Reading a Minibinder Interface on a GIY-YIG Domain Protein, Edit by Edit

Target, a GIY-YIG domain-containing protein from Candidatus Berkelbacteria bacterium RIFCSPLOWO2_01_FULL_50_28 (possibly one domain of it): MHWVYVLLGKEQRLYFGQTNNLRKRLLDHNEGKSVATKPYRPWKIVYLEGYASRLDALDREKKLKQFGQSYARLKKRIGHCLQDG
Binder, the 63-residue starting design: SGPYDFDEMKEAGLVVLENYNASDEKIKKFEKIFDKKESLAKKGEISFTPADYWKLIKSILRQ

Co-folded model of the target and the binder:
Amino acid sequence: MHWVYVLLGKEQRLYFGQTNNLRKRLLDHNEGKSVATKPYRPWKIVYLEGYASRLDALDREKKLKQFGQSYARLKKRIGHCLQDG
Amino acid sequence: SGPYDFDEMKEAGLVVLENYNASDEKIKKFEKIFDKKESLAKKGEISFTPADYWKLIKSILRQ
């Protein structure tokens, strides 16, 4: 399966990604192996969506990135759904 | 690939719960509910898509 995910980091930073190995990718982010995500560790998964097709997952990731950029002020709504966790 | 892989969905759910440092009680509850939903979905009695299971994960984390 191909996973499209949204991470919430320090300073309310959002990171949008796609992977076929969620466990390894999340560890890589939280272990500081990516320059883009290292400064805002730790990262929590606030959205996850699975696809059978890699192409569908890549298309969804692009749309989520575009949506997330215009939705930055509403990121509290995503975090609100997970605040009790 | 076309069909959902329930084993991969369950593993991904455990990854999320571990990311939130979920208690053993929450993990056991997730596994019990997931296994029941998987069984019902394989019988054709419910829909249990990756989108539906994200709702399950959020419900467990909220408790």
């Amino acid at each position: 399966m191909h996973w499209v995910y949204v991470l919430l980091g320090k300073e309310q930073r959002l990171y949008f990604g796609q992977t076929n190995n969620l466990r390894k990718r999340l560890l890589d982010h939280n272990e500081g192996k990516s320059v883009a995500t290292k400064p805002y560790r730790p990262w929590k998964i606030v959205y996850l969506e699975g696809y059978a097709s890699r192409l569908d997952a890549l298309d969804r990731e692009k749309k989520l990135k575009q949506f997330g950029q215009s939705y930055a002020r509403l990121k509290k709504r995503i975090g609100h759904c997970l605040q009790d966790g | 690939s076309g069909p959902y892989d329930f084993d991969e969905m369950k593993e991904a759910g455990l990854v999320v719960l571990e990311n939130y440092n979920a208690s053993d009680e929450k993990i056991k509850k997730f596994e019990k509910i997931f296994d029941k939903k998987e069984s019902l979905a394989k019988k054709g009695e419910i829909s249990f898509t990756p989108a539906d299971y994200w709702k399950l994960i959020k419900s467990i984390l909220r408790q």

The site on the target combines a helix carrying L22, R23 and L26, strands carrying W3 and K44 to L48, and loops that include M1, W43 and H80 to D84. Much of it is greasy, with positive charge at R23 and K44 and negative charge at D84. In the starting design, helix 1 of the binder supplies most of the contacts: E8 meets M1, A12 meets W3, E11 and E18 form salt bridges with R23, and V15, V16, N19 and Y20 cover L22 to L26 and K44 to I45. Helix 3 adds P50, Y53 and W54. No experiment has tested any of this; the structures and the effects of the edits are all computed predictions.

1. Q: What does the mutant N19S+W54F do to the starting design? On binder helix 1, N19 packs against target L26 and K44, and its side chain H-bonds to the backbone of W43 and I45. On helix 3, W54 packs against I45, V46, Y47 and L48.
A: It is expected to help, and both edits carry forward as the running best. S19 keeps K44 and the H-bond to the I45 backbone but gives up L26 and W43. F54 keeps L48 and now meets H80 and L82. Elsewhere, V15 gains L26, I57 gains L82 and K58 gains a salt bridge with D84, while D5 loses M1 and M9 loses M1 and W3. Perhaps the smaller aromatic ring of F54 suits the greasy L48 and L82, but the two edits are not separated.

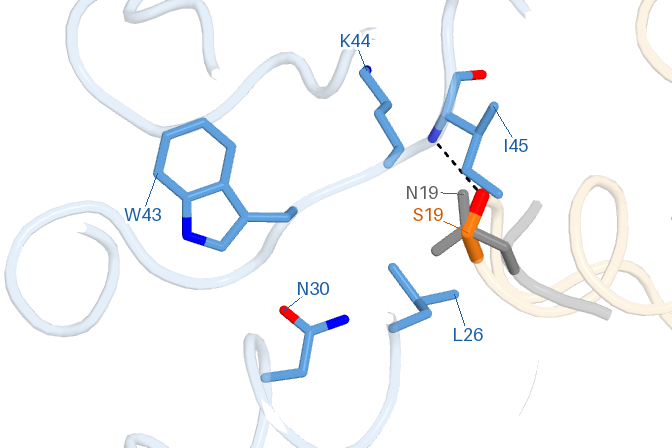
Close-up of N19S, with the old side chain gray, the new one orange and target residues L26, N30, W43, K44 and I45 blue. The close-ups each come from a single predicted structure, whose polar contacts are dashed; the description keeps to bonds found in a majority of the models.

2. Q: How does E8I+A12F compare with the running best? The E8 side chain H-bonds to the backbone of target M1 and also packs on that residue, while A12, one turn further along helix 1, packs on W3.
A: The predicted effect is strongly negative, so neither edit is kept. The model does not settle on a trustworthy placement for this mutant, which leaves its new contacts unknown. One plausible factor is that isoleucine, being nonpolar, cannot replace E8's H-bond to M1.

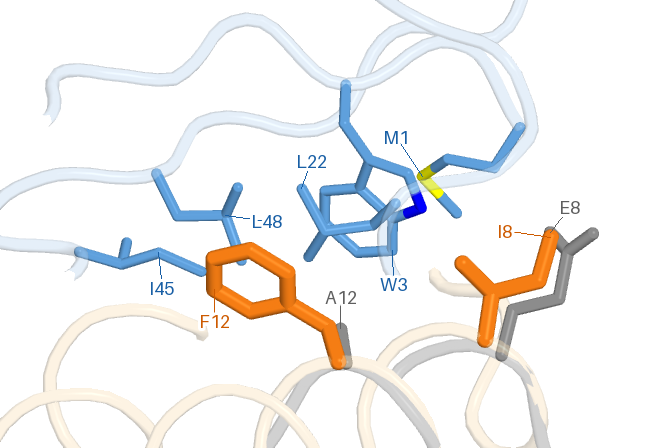
Close-up of E8I and A12F laid onto the earlier design's pose, with target residues M1, W3, L22, I45 and L48.

3. Q: What follows from S19T+Y20M? These neighbors on helix 1 both sit at target K44 and I45: S19 packs on K44, Y20 packs on both, and each side chain H-bonds to the I45 backbone.
A: This mutant is expected to hurt badly, and the running best stands. Its predicted pose is too uncertain for contacts to be read. Methionine has no hydroxyl with which to replace tyrosine's H-bond, a likely part of the problem, though the share owed to S19T is unknown.

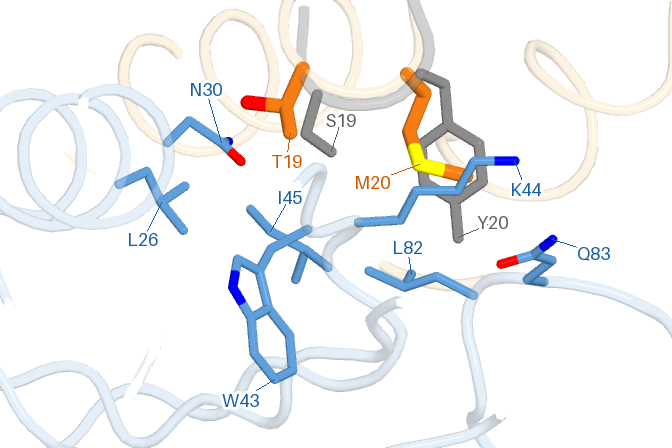
Close-up of S19T and Y20M, with target residues L26, N30, W43, K44, I45, L82 and Q83.

4. Q: Can helix 1 take the smaller side chains of A12G+S19A? A12 packs on target W3; S19 packs on K44 and H-bonds through its side chain to the backbone of I45.
A: The predicted effect is negative, and large. Both edits are dropped. Again the model gives no dependable pose, so what replaces the old contacts is unclear. Alanine cannot make the H-bond that S19 makes, which may contribute.

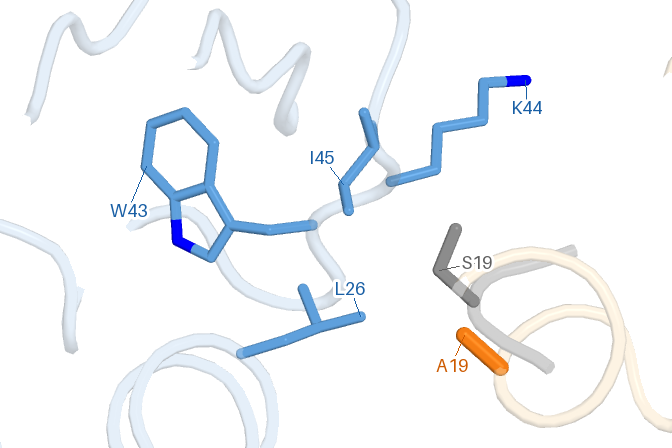
Close-up of S19A, with target residues L26, W43, K44 and I45.

5. Q: What does L14R+V16A change? L14, on helix 1, only grazes target R23, whereas V16 packs on I45 and L82.
A: It is expected to hurt, plainly though not drastically, and the running best is unchanged. R14 still only grazes R23, and A16 holds I45 but loses L82. On helix 3, F54 loses H80 and L82, and I57 loses L82. M9 gains M1 and W3, and Y53 gains W3, without making up the predicted deficit. A likely reason is that alanine offers less nonpolar surface than valine to this greasy patch.

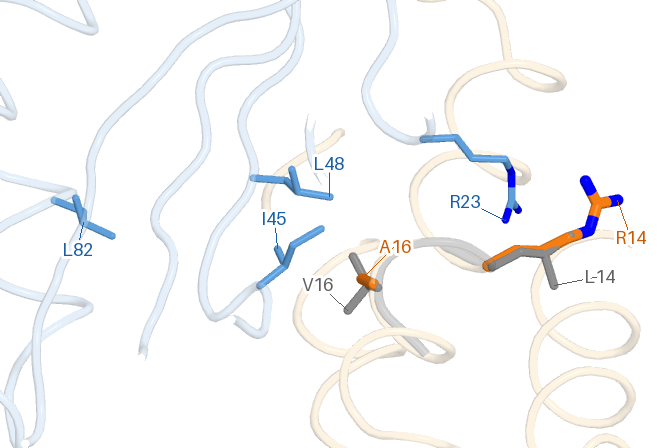
Close-up of L14R and V16A, with target residues R23, I45, L48 and L82.

6. Q: What happens with V15Y+E18Q? Both residues face the target's helix from binder helix 1: V15 packs on L22, R23 and L26, and E18 forms a salt bridge with R23.
A: The predicted effect is strongly negative; neither edit survives. No reliable arrangement emerges for the mutant, so its contacts cannot be compared. Glutamine is uncharged and cannot form E18's salt bridge with R23, which is one probable cost.

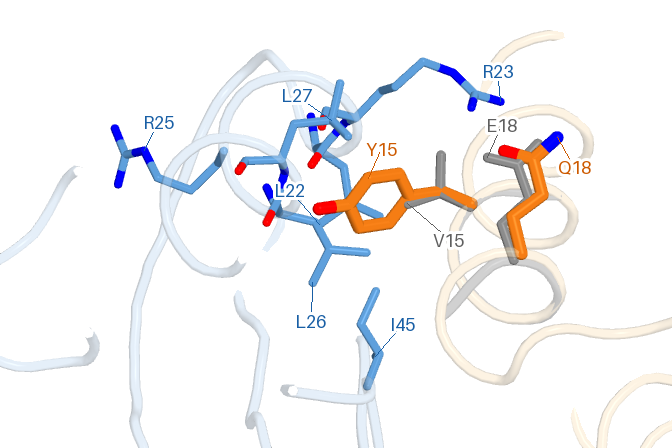
Close-up of V15Y and E18Q laid onto the earlier design's pose, with target residues L22, R23, R25, L26, L27 and I45.

7. Q: And E11R+E18W? In the running best, E11 and E18 on helix 1 each form a salt bridge with target R23.
A: This mutant is expected to hurt severely, so both glutamates stay. The modelled pose is not firm enough to show what R11 and W18 touch. The likely trouble is charge: both negative partners of R23 are gone, and one becomes another positive residue.

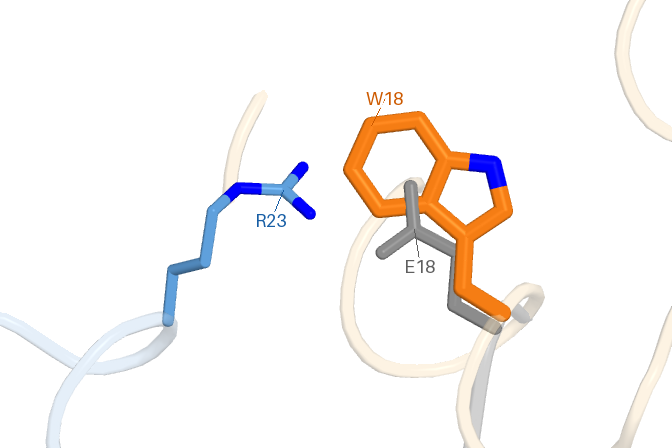
Close-up of E18W laid onto the earlier design's pose, with target residue R23.

8. Q: How does the conservative pair E11D+V15I fare? E11 forms a salt bridge with target R23, and V15 packs on L22, R23 and L26.
A: Predicted to be much worse than the running best, it is set aside. D11 keeps the salt bridge with R23. I15 keeps L22 and R23 but loses L26, and K58 on helix 3 loses its salt bridge with D84. These modest changes do not clearly explain so large a drop, and nothing here separates the two edits.

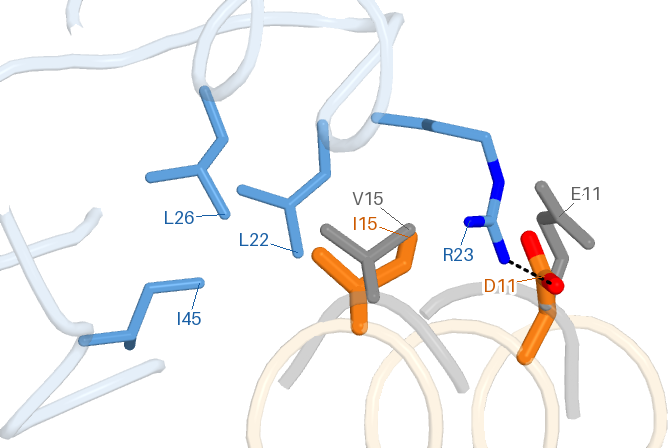
Close-up of E11D and V15I, with target residues L22, R23, L26 and I45.

9. Q: What does Y20F+I57V do? Y20 packs on target K44 and I45 and H-bonds through its side chain to the I45 backbone; I57, on helix 3, packs on L82.
A: A large negative effect is predicted, and the running best holds. F20 still packs on K44 and I45, but the H-bond is gone. V57 has no lasting contact with the target, F54 loses H80 and L82, and K58 loses D84. The missing tyrosine hydroxyl probably matters, though the losses on helix 3 may matter as well.

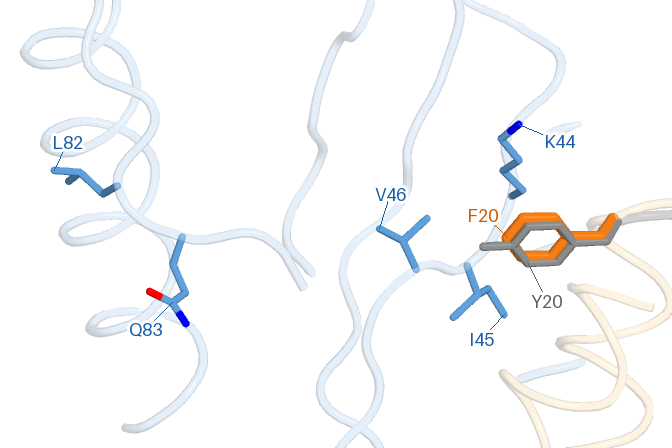
Close-up of Y20F, with target residues K44, I45, V46, L82 and Q83.

10. Q: Does D5E+K58S shift the balance? D5, in the loop before helix 1, only brushes target M1. K58, on helix 3, packs on L82 and forms a salt bridge with D84.
A: The predicted effect is close to neutral, so the running best is retained. E5 now packs on M1, while S58 just brushes L82 and, being uncharged, has no salt bridge with D84. Either each edit matters little or a small gain offsets a small loss; the contacts do not decide between these.

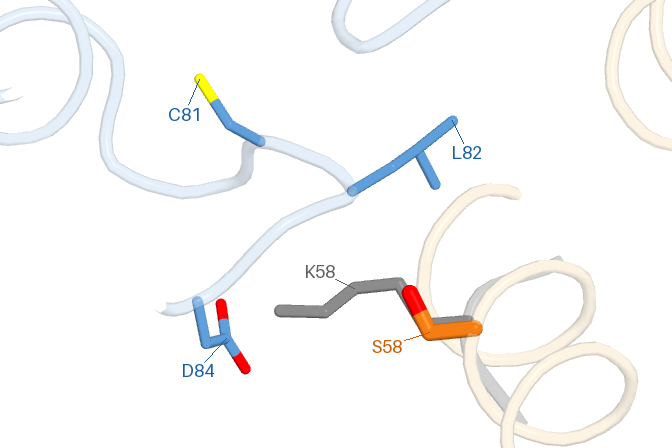
Close-up of K58S, with target residues C81, L82 and D84.

11. Q: What does E8K+Y20N bring? E8 packs on target M1 and H-bonds through its side chain to the M1 backbone; Y20 packs on K44 and I45 and H-bonds to the I45 backbone.
A: The mutant is expected to hurt, and neither edit is kept. K8 makes only marginal contact with M1 and W3. N20 keeps K44 and the H-bond to I45 but no longer packs on I45. P50 gains G50 and Y53 gains W3, while V15 loses L26 and F54 loses H80 and L82. Asparagine can keep the H-bond but has no aromatic ring to cover I45, which may be part of the cost.

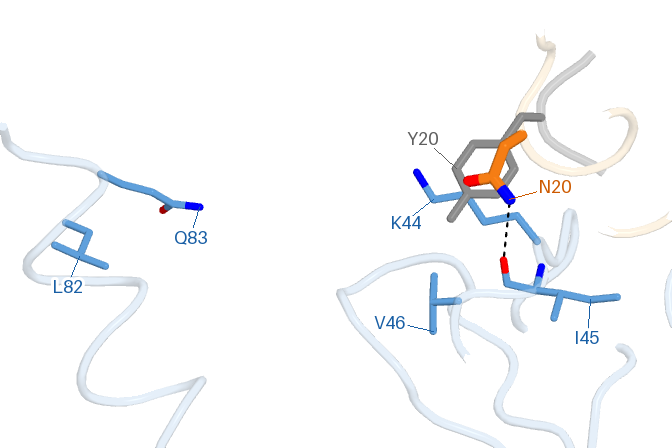
Close-up of Y20N, with target residues K44, I45, V46, L82 and Q83.

12. Q: What is the effect of M9E+A12G near target W3? Both residues are on helix 1; M9 only grazes W3, while A12 packs on it.
A: The predicted effect is negative, and the running best remains. E9 packs on W3 more than M9 did, but G12 has only marginal contact with W3, L22 and L48. Glycine has no side chain to press against the tryptophan, a reasonable explanation that stays unproven because M9E came with it.

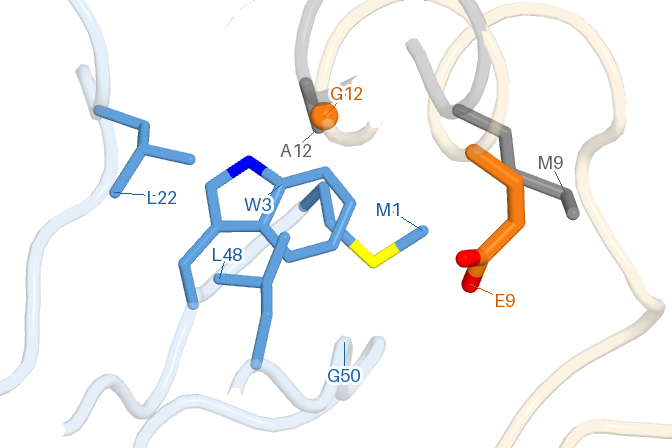
Close-up of M9E and A12G, with target residues M1, W3, L22, L48 and G50.

13. Q: Can aromatic side chains stand in for two glutamates, as in E8F+E11W? E8 H-bonds to the M1 backbone and packs on M1; E11 forms a salt bridge with R23.
A: A severe loss is predicted, and both edits are discarded. The model cannot place this mutant with confidence, so any new aromatic contacts stay undefined. Neither new side chain carries the negative charge that R23 meets at E11, which is a likely drawback.

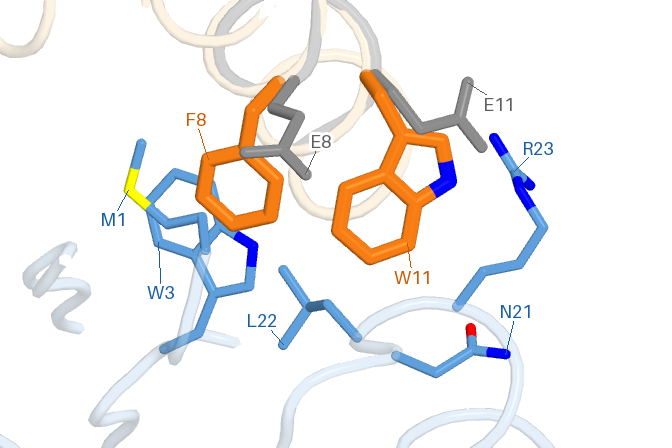
Close-up of E8F and E11W laid onto the earlier design's pose, with target residues M1, W3, N21, L22 and R23.

14. Q: What does V16I+Y20N do? V16 packs on target I45 and L82, and Y20 packs on K44 and I45 while H-bonding to the I45 backbone.
A: It is expected to hurt, so the running best does not change. I16 keeps I45 and L82 and adds L48. N20 holds K44 and the H-bond but drops its packing on I45. The loss of the aromatic ring may outweigh the extra contact at L48, though the pair alone cannot prove it.

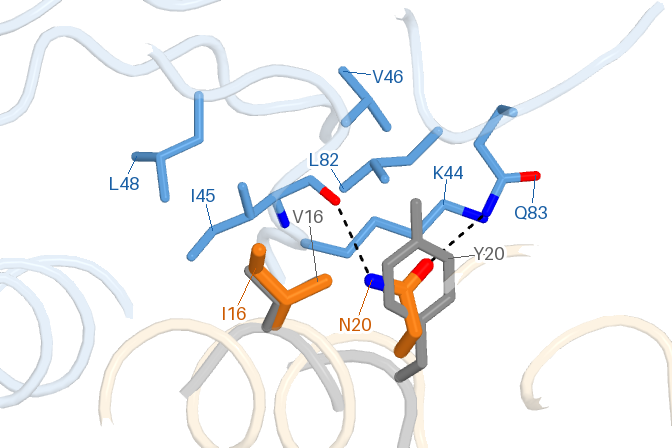
Close-up of V16I and Y20N, with target residues K44, I45, V46, L48, L82 and Q83.

15. Q: What does Y4Q+V16I do? Y4, in the loop before helix 1, barely reaches target M1 and G50; V16 packs on I45 and L82.
A: The predicted effect is positive, and both edits join N19S and W54F in the running best. Q4 has no lasting contact with the target, while I16 keeps I45 and L82 and adds L48. The larger nonpolar side chain probably suits this greasy patch, but the contribution of Y4Q is unresolved.

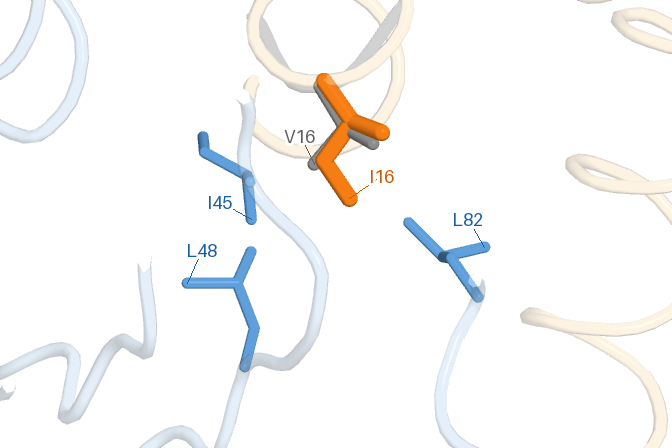
Close-up of V16I, with target residues I45, L48 and L82.

16. Q: How does E8Y+K58Y compare? E8 packs on M1 and H-bonds to its backbone. K58 packs on L82, forms a salt bridge with D84 and H-bonds through its side chain to the C81 backbone.
A: It is expected to hurt greatly, and the running best is kept. Y8 packs on M1 and W3 without the H-bond, and Y58 retains only L82. V15 loses L26, I16 loses L82 and F54 loses H80. Losing E8's polar contact with M1 is a plausible cause, but the K58 edit cannot be excluded.

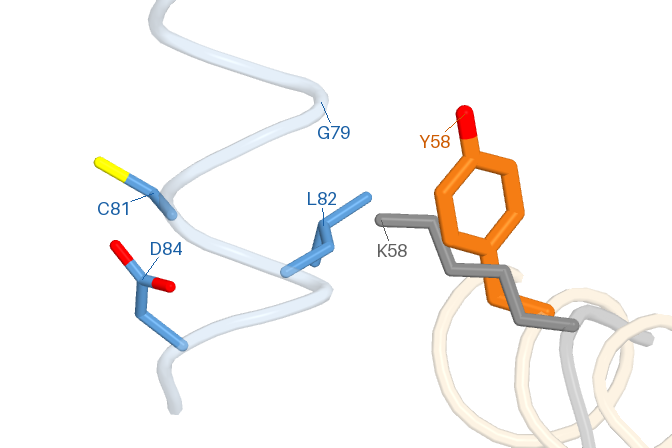
Close-up of K58Y, with target residues G79, C81, L82 and D84.

The overall best is therefore the starting design with Y4Q, V16I, N19S and W54F, predicted to be far better than the start: SGPQDFDEMKEAGLVILESYNASDEKIKKFEKIFDKKESLAKKGEISFTPADYFKLIKSILRQ

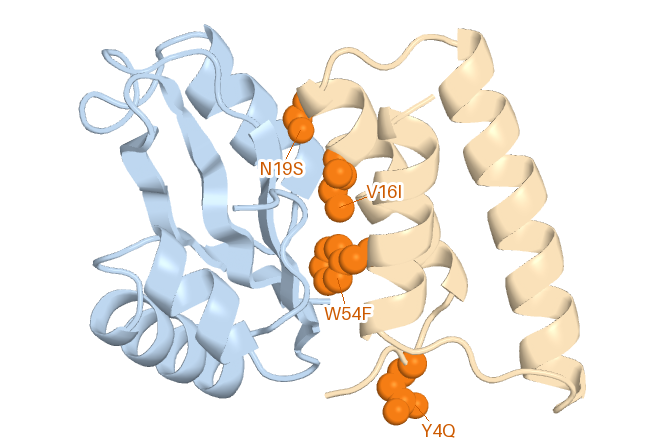
The whole final complex, with the target pale blue, the binder pale orange and the side chains that differ from the start shown as orange spheres.

Q: What does this target want from a binder?
A: The predictions favor a helix 1 that matches greasy patches and charges together. Every edit was tried in a pair, so these lessons concern positions more firmly than single substitutions. Position 8 favors glutamate, which H-bonds to the M1 backbone; I, K, F and Y all appear in losing pairs. Positions 11 and 18 favor glutamate facing R23, and even E11D, which keeps the salt bridge, sits in a losing pair. Position 12 favors alanine against W3, with both G and F in losing pairs. Position 15 favors valine at L22, R23 and L26. Position 16 favors a branched nonpolar side chain: isoleucine reaches I45, L48 and L82, while alanine reaches less. At position 19, serine's small hydroxyl side chain serves the I45 backbone. Position 20 favors tyrosine, which both packs and H-bonds; F, M and N each lose at least part of that or give no clear pose.

On helix 3, phenylalanine at 54 and isoleucine at 57 cover the L82 region. Lysine at 58 can pair with D84, but its importance is uncertain, since K58S came in a neutral pair. What the predictions advise against is removing negative charge near R23, trading Y20 for a side chain that only packs or only H-bonds, and changing the size of the small residue facing W3.